The target was the endoribonuclease YbeY from Roseiflexus castenholzii.

Target sequence: MDDAEILVDVQVVPQYAAVVDATLVERAVAQTLRTDDVAGPVEISILITDDADVHRLNQTYRGVDAPTDVLSFAEDDDHSFVRPPDAPRYLGDIAISWDRVVAQAAEYGHSRERELAFLVVHGVLHLLGYDHERGPVDEADMRAREEAILGALGLSREG

Starting minibinder: QSLIQFLIDLLRNDGGELSPEVWDRLIEESEEMIEEDPEEIVVYAFLFNRLRRRLRRVLARSRSSDGSDDDAEFTELQARRIQAFLDRLEERLR

Co-folded model of the target and the binder:
């Protein structure tokens, strides 16, 4: 896949603009799509915001009044639109709480960069149809794929 | 019932069927709701970004198939209206 065929729209709320590495987010998306051999062109949108916004989206969009670190919103289409071969396929949106990135990085003892990339990778894999809740084999497969992608980004666990 | 729920329902259907006047009213009502509760600005921006992307995909389909130039121009106009609104929201967030 040619990286020029991936359209990643990264939006970071202003209070986090100086601390979020949007280039890392773009690389994490591209690496995930490359590892999964996704045919381009594709488009994906990433929102990096706070816990309150992610909570509002979870409640508003899914009817779940609970905090979460990452939400994936697959394209809600019935595929009635015939897509020409050169038009981007819109995979969907991912919303990430930077507050959770910071807290989880500290809790797990790894860098904020690794945690951010992990949530991006996790969200993209969900948009691609991976689902770790279908059983232990699927969970292990998804986890192995996430670690392989993080390794390719230079963000492997230390140890 | 709520404006946000209407936007979500619009995303679940084909949002390309609304007239320019209805789009203008949705944007105006969204601005009014944001004035009443500024904490919702990011949710509105999120939803309108999804709508804009859907319209641009409709536009790309029209240009590649036997779609009329009027349909493509109409869809592009709507996408531009949404982008102008999103630009105002971004300015407000600074």
């Amino acid at each position: 896949m040619d990286d020029a065929e991936i359209l990643v729209d990264v939006q970071v709320v202003p209070q986090y603009a100086a601390v979020v590495d949007a280039t890392l987010v773009e690389r994490a998306v591209a690496q995930t799509l490359r590892t999964d051999d996704v045919a381009g062109p594709v488009e994906i949108s990433i929102l990096i915001t706070d816990d309150a916004d992610v909570h509002r989206l979870n409640q508003t969009y899914r009817g779940v009044d609970a905090p979460t670190d990452v939400l994936s919103f697959a394209e809600d289409d019935d595929h009635s639109f015939v897509r020409p071969p050169d038009a981007p396929r819109y995979l969907g949106d991912i919303a990430i709480s930077w507050d959770r990135v910071v807290a989880q990085a500290a809790e797990y003892g790894h860098s904020r960069e690794r945690e951010l990339a992990f949530l991006v990778v996790h969200g993209v894999l969900h948009l691609l149809g991976y689902d770790h809740e279908r059983g232990p084999v699927d969970e292990a497969d998804m986890r192995a794929r996430e670690e392989a992608i993080l390794g390719a980004l230079g963000l492997s666990r230390e140890g | 019932q709520s404006l946000i729920q209407f936007l979500i329902d619009l995303l679940r259907n084909d949002g390309g069927e609304l007239s320019p006047e209805v789009w203008d009213r949705l944007i105006e009502e969204s601005e009014e709701m944001i004035e009443e509760d500024p904490e919702e600005i990011v949710v509105y921006a999120f939803l309108f970004n999804r709508l804009r992307r859907r319209l641009r995909r409709v536009l790309a389909r029209s240009r590649s198939s036997d779609g009329s130039d009027d349909d493509a121009e109409f869809t592009e106009l709507q996408a531009r209206r949404i982008q102008a609104f999103l630009d105002r929201l971004e300015e407000r967030l600074r």

Every structure and binding outcome described here was computed, and none was measured.

Leu47Lys, Arg50Asn and Arg54Lys, all in the binder's third helix, yielded a mutant predicted to grip far less firmly than the starting design. Leu47 had rested against target Tyr61, Arg50 had hydrogen-bonded to that tyrosine and paired with target Asp93, and Arg54 had paired with target Glu75. No reliable complex emerged, but charging a hydrophobic contact while neutralizing a salt bridge was plausibly costly.

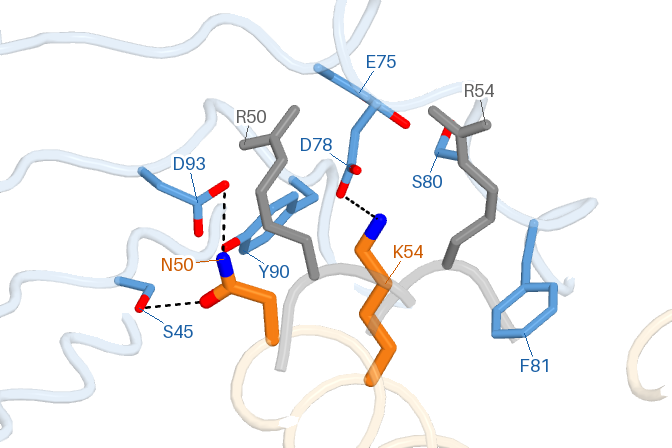
Arg50Asn and Arg54Lys near target Glu75 and Asp93, with old side chains gray, new ones orange and target residues blue. Here and below, any dashes link polar atoms that lie close in one sampled model; the description keeps to bonds found in a majority of the models.

The mutant with Ile4Thr, Phe46Met and Arg61Trp behaved in the model as a compromised binder. In the first helix, the smaller Thr4 only grazed target Thr60. In the third, Met46 kept phenylalanine's contacts with target Leu57, Tyr61, Phe73 and Asp93, while Trp61 left target Phe81 for the loop from Val82 to Pro85. Binder Arg50 also lost its hydrogen bond to target Tyr61, which may have contributed.

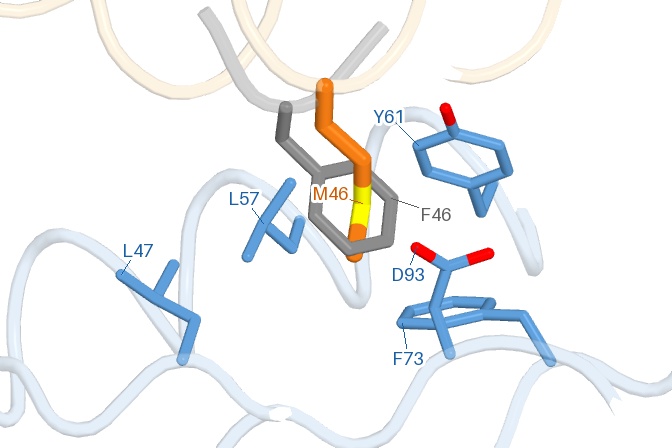
Phe46Met among target Leu57, Tyr61 and Phe73.

Toward the target, the Leu11Met, Phe46Met and Arg53Lys mutant was a worse predicted binder than the starting design. Met11, in the first helix, drew closer to target Tyr61. Lys53, in the third, kept salt bridges to target Asp9 and Glu43 but not Asp93. Met46 again held its neighbors, and Arg50 again lost its bond to target Tyr61, suggesting that a flexible chain replaced the aromatic ring imperfectly.

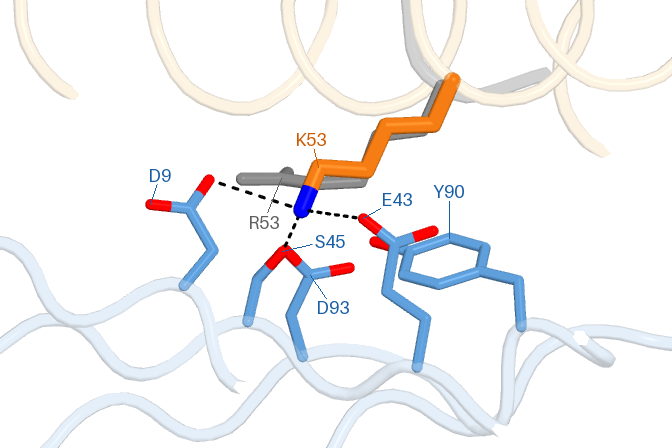
Arg53Lys beside target Asp9, Glu43 and Asp93.

Val42Ala, Leu47Phe, Arg53Gln and the C-terminal Arg94Tyr sharply lowered predicted affinity, leaving no trustworthy structure. Val42 had touched target Asp53, Leu47 had met target Tyr61, and Arg94 had only brushed target Pro14. Neutral glutamine could not reproduce Arg53's salt bridges to the target's acidic cluster, one possible cause among several.

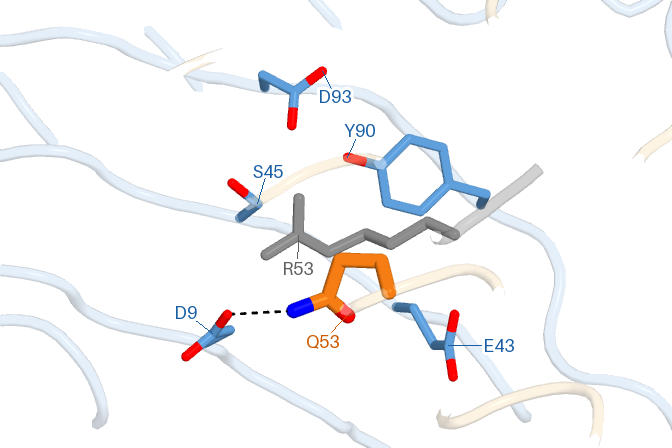
Arg53Gln near target Asp9, Glu43 and Asp93.

Arg50Glu, Arg57Glu, Arg61Lys and Arg94Met gave a much weaker predicted grip, again without a dependable complex. Arg50 and Arg57, along the third helix, had paired with target Asp93 and Glu75, so reversing their charges probably turned attraction into repulsion. The effects of replacing Arg61, beside target Phe81, and the peripheral Arg94 could not be separated.

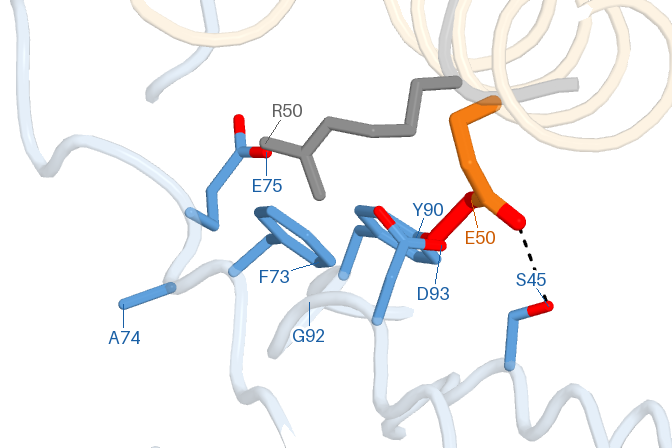
Arg50Glu near target Phe73, Glu75 and Asp93.

The mutant carrying Glu40Leu, Arg53Lys and Arg61Ser, all in the third helix, behaved as an improved binder in the prediction and became the running best. Leu40 brushed target Arg56, where glutamate had made no steady contact. Lys53 retained salt bridges to target Asp9 and Glu43. Ser61 traded arginine's contact with target Phe81 for a hydrogen bond to the Val82 backbone, suggesting that a small polar group suited this loop, although no mutation was tested alone.

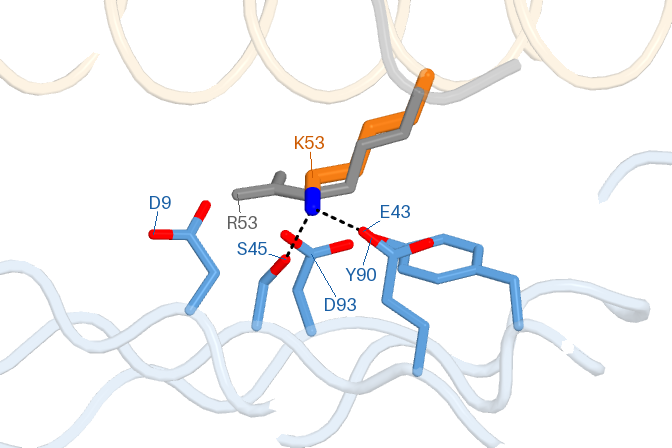
Arg53Lys with target Asp9, Glu43, Ser45 and Tyr90.

Against the target, the Val42Asn, Arg50Asp, Arg54Leu and Arg57Asp mutant was predicted to be far worse than the running best. Val42 had nestled against target Leu47 and Asp53, while Arg54 had no steady partner in this background. No credible structure resulted, but acids in place of the arginines facing target Asp93 and Glu75 again suggested repulsion.

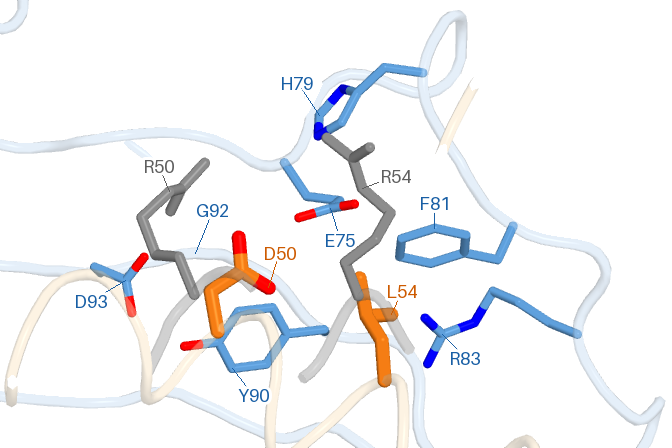
Arg50Asp and Arg54Leu near target Glu75, Phe81 and Asp93.

Ile4Leu, Glu39Gly and Val43Ala lowered computed affinity. Leu4 only skimmed target Thr60. Early in the third helix, Gly39 kept a backbone hydrogen bond to target Arg56 but gave up the salt bridge, and the shorter Ala43 no longer reached target Leu57. Thinner coverage of this target helix was a likely cost.

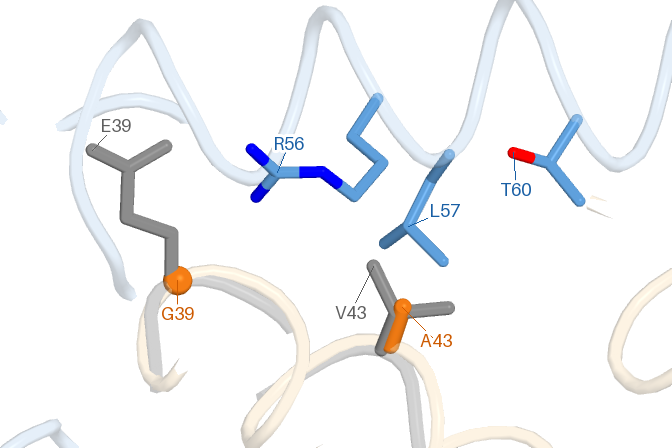
Val43Ala and Glu39Gly facing target Arg56, Leu57 and Thr60.

Ile4Val, Phe46Leu, Lys53Arg and Ala60Leu produced a binder expected to hold far less firmly than the running best. Val4 loosened from target Thr60, Leu46 kept phenylalanine's partners, and Leu60 met target Ala87. Arg53 preserved the salt bridges but lost the hydrogen bond to target Ser45. Binder Arg12 and Arg50 both lost hydrogen bonds to target Tyr61, so subtle repositioning may have mattered.

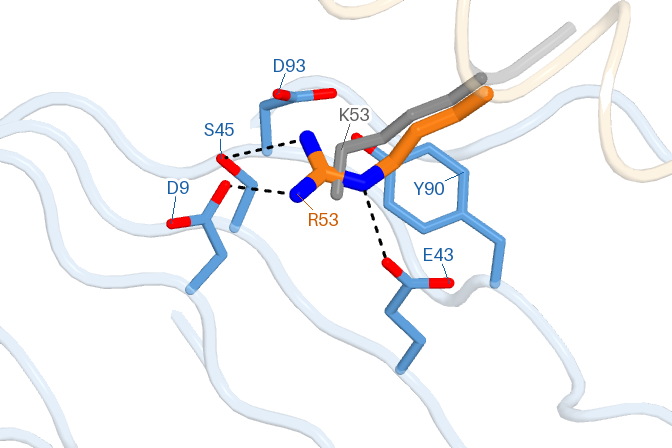
Lys53Arg beside target Asp9, Glu43 and Ser45.

The Arg12Glu, Glu39Gly and Ser65Lys mutant was modelled as a compromised binder. In the first helix, Glu12 lost arginine's hydrogen bond to the target Tyr61 backbone. Gly39 let go of target Arg56 entirely, and Lys65, like the serine before it, found no steady partner. Contacts were thus surrendered with little in return.

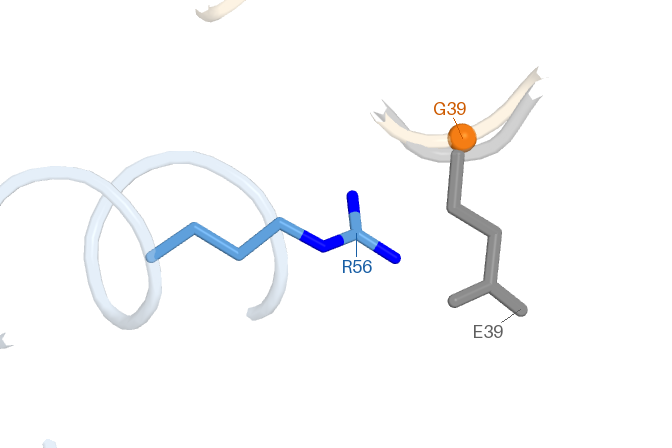
Glu39Gly beside target Arg56.

The Leu40Arg, Arg57His and Leu93Tyr mutant was a far worse predicted binder than the running best. Arg40 lost leucine's light contact with target Arg56, while Tyr93, in the fourth helix, stayed against target Pro14. His57, shorter and largely uncharged, touched target Tyr90 but forfeited the Glu75 salt bridge. That loss, with binder Phe46 and Arg50 slipping from target Tyr61, could account for the decline.

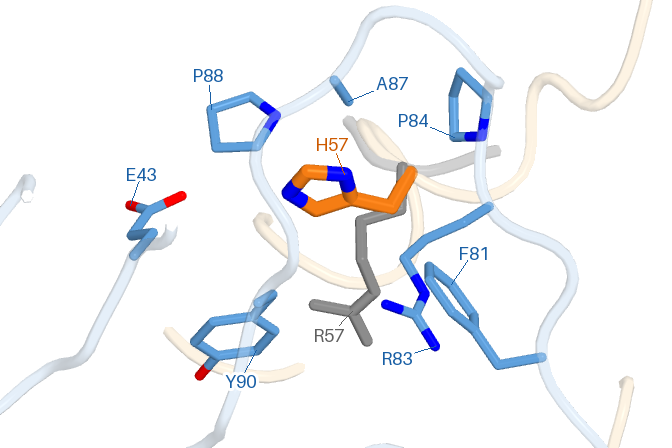
Arg57His near target Phe81 and Tyr90.

Ile4Leu, Ile8Ala, Ser64Val and Arg94Gln raised predicted affinity, and this mutant became the running best. Leu4 shifted from target Thr60 to Arg56, Ala8 still reached Thr60 and Tyr61, and Gln94 made no steady contact. Val64 met target Val82 and Pro84, which serine had not engaged. This hydrophobic contact and a new hydrogen bond from binder Gln5 to the target Thr60 backbone may have outweighed the loss of Glu39's bonds to target Arg56.

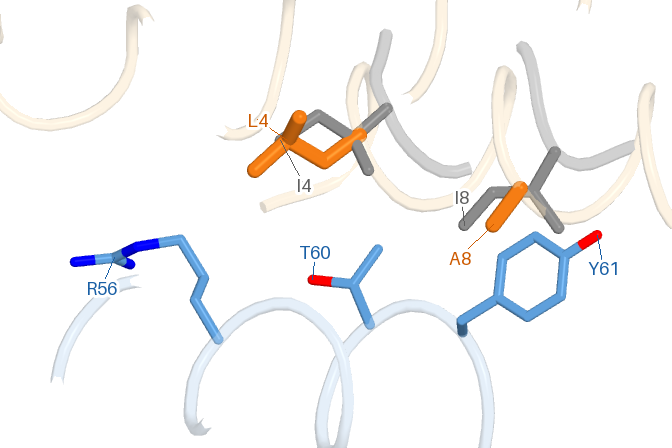
Ile8Ala and Ile4Leu beside target Arg56, Thr60 and Tyr61.

Asn49Val, Lys53Gln, Arg57Ala and Glu90Thr yielded a looser predicted grip than the running best. Positions 49 and 90 contributed little contact before or after. Gln53 hydrogen-bonded to target Glu43 but lost the salt bridge lysine now made with Asp93, and Ala57 touched target Phe81 instead of pairing with Glu75. Neutral side chains apparently served this acidic surface less well.

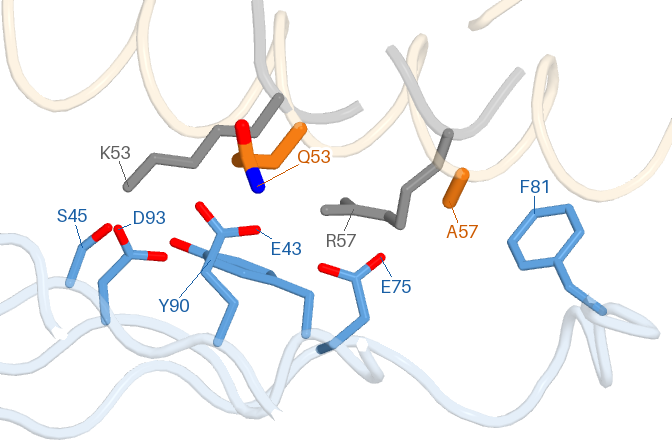
Arg57Ala and Lys53Gln near target Glu43, Glu75, Phe81 and Asp93.

The mutant combining Leu4Val, Val42Phe, Phe46Ile and Arg57Gln behaved computationally as a severely compromised binder, with no convincing complex. Leu4 had lain against target Arg56. Val42 and Phe46 had shared a largely hydrophobic target patch including Val13, Leu47, Leu57 and Phe73. Redistributing bulk there may have spoiled the fit, while glutamine removed the charge facing target Glu75.

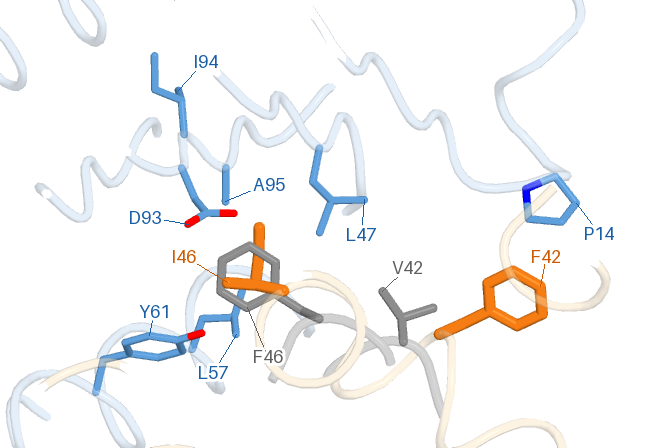
Phe46Ile and Val42Phe near target Pro14, Leu47 and Leu57.

For this target, the Arg12Glu, Gly15Pro and Leu47Ile mutant was predicted to be about as good as the running best, which was retained. Ile47 preserved the hydrophobic contact with target Tyr61, and loop position 15 stayed clear of the interface. Glu12 lost arginine's hold on that tyrosine, so this hold appeared dispensable here.

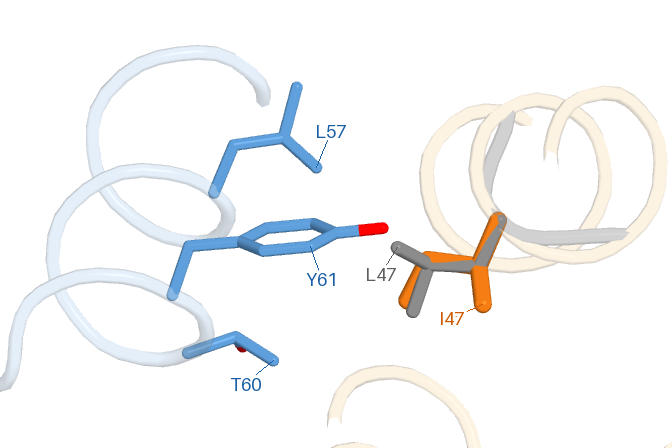
Leu47Ile beside target Leu57, Thr60 and Tyr61.

Leu11Ser, Leu51Ile and Ser65Lys raised computed affinity and were carried forward. Ser11 replaced a nonpolar contact with a hydrogen bond to target Tyr61, while position 51 remained without a steady partner. Lys65, which had found none in the earlier background, now lay against target Val82, as did binder Ser61. Either the hydrogen bond or the fuller loop contact could have helped.

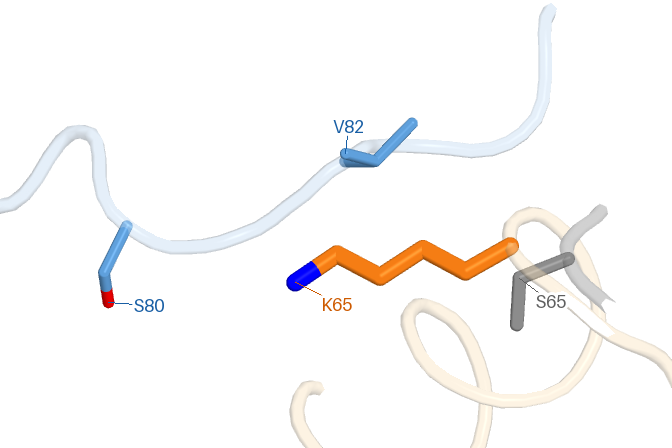
Ser65Lys near target Ser80 and Val82.

Ala8Leu, Val42Phe, Leu47Tyr and Lys65Gln gave a binder expected to grip less firmly than the running best. Leu8 added contact with target Thr60, and Gln65 stayed on target Val82. However, Phe42 left target Leu47 and Asp53 for Pro14, and Tyr47 moved from target Tyr61 to Leu57. Binder Ser11 and Arg12 lost their hydrogen bonds to that tyrosine, suggesting that the added bulk displaced neighbors.

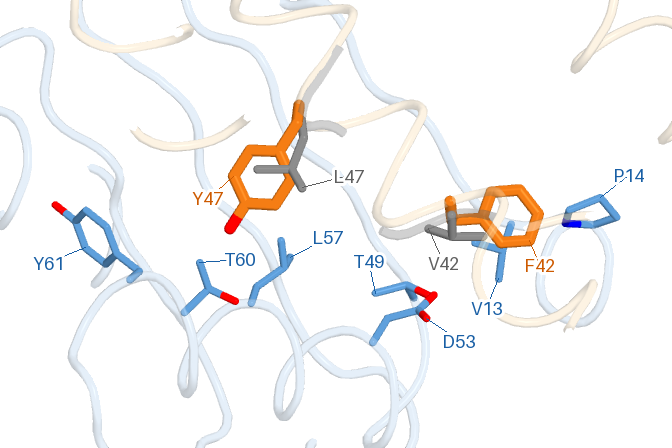
Val42Phe and Leu47Tyr near target Val13, Pro14, Leu57 and Tyr61.

The best design overall was the mutant that added Leu11Ser, Leu51Ile and Ser65Lys to the two earlier improvements. It had a confidently modelled interface and was predicted to bind far better than the start.

Final sequence: QSLLQFLADLSRNDGGELSPEVWDRLIEESEEMIEEDPELIVVYAFLFNRIRKRLRRVLASSRVKDGSDDDAEFTELQARRIQAFLDRLEERLQ

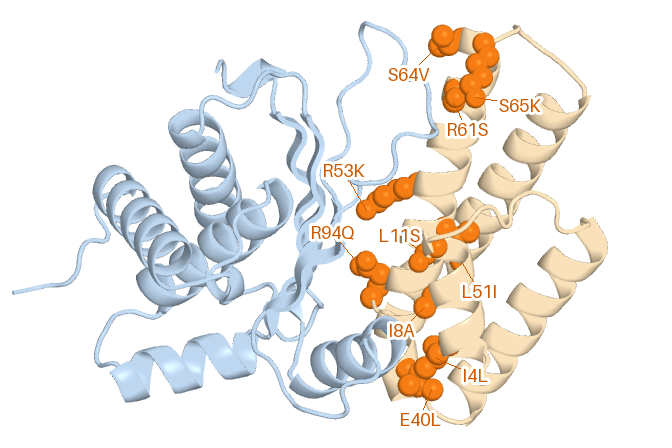
The whole final complex, with the target pale blue, the binder pale orange and side chains that differ from the start as orange spheres.

Because mutations came in groups, preferences at single positions remained inferences. The predictions favored a third helix with a hydrophobic stretch followed by a basic one. Val42, Val43 and Phe46 covered the target surface around Leu47, Leu57 and Phe73, with leucine or isoleucine at binder position 47 against target Tyr61. Arg50 and Lys53 faced target Asp93, while Arg54 and Arg57 faced target Glu75. At the edges, the predictions favored Ser61, Val64 and Lys65 along the target loop from Phe81 to Pro84, small Ala8 and Ser11 beside target Tyr61, and Leu4 and Leu40 against target Arg56. They disfavored mutants with acidic or neutral replacements at binder positions 50, 53 and 57, aromatic bulk at 42 or 47, or loss of the ring at 46.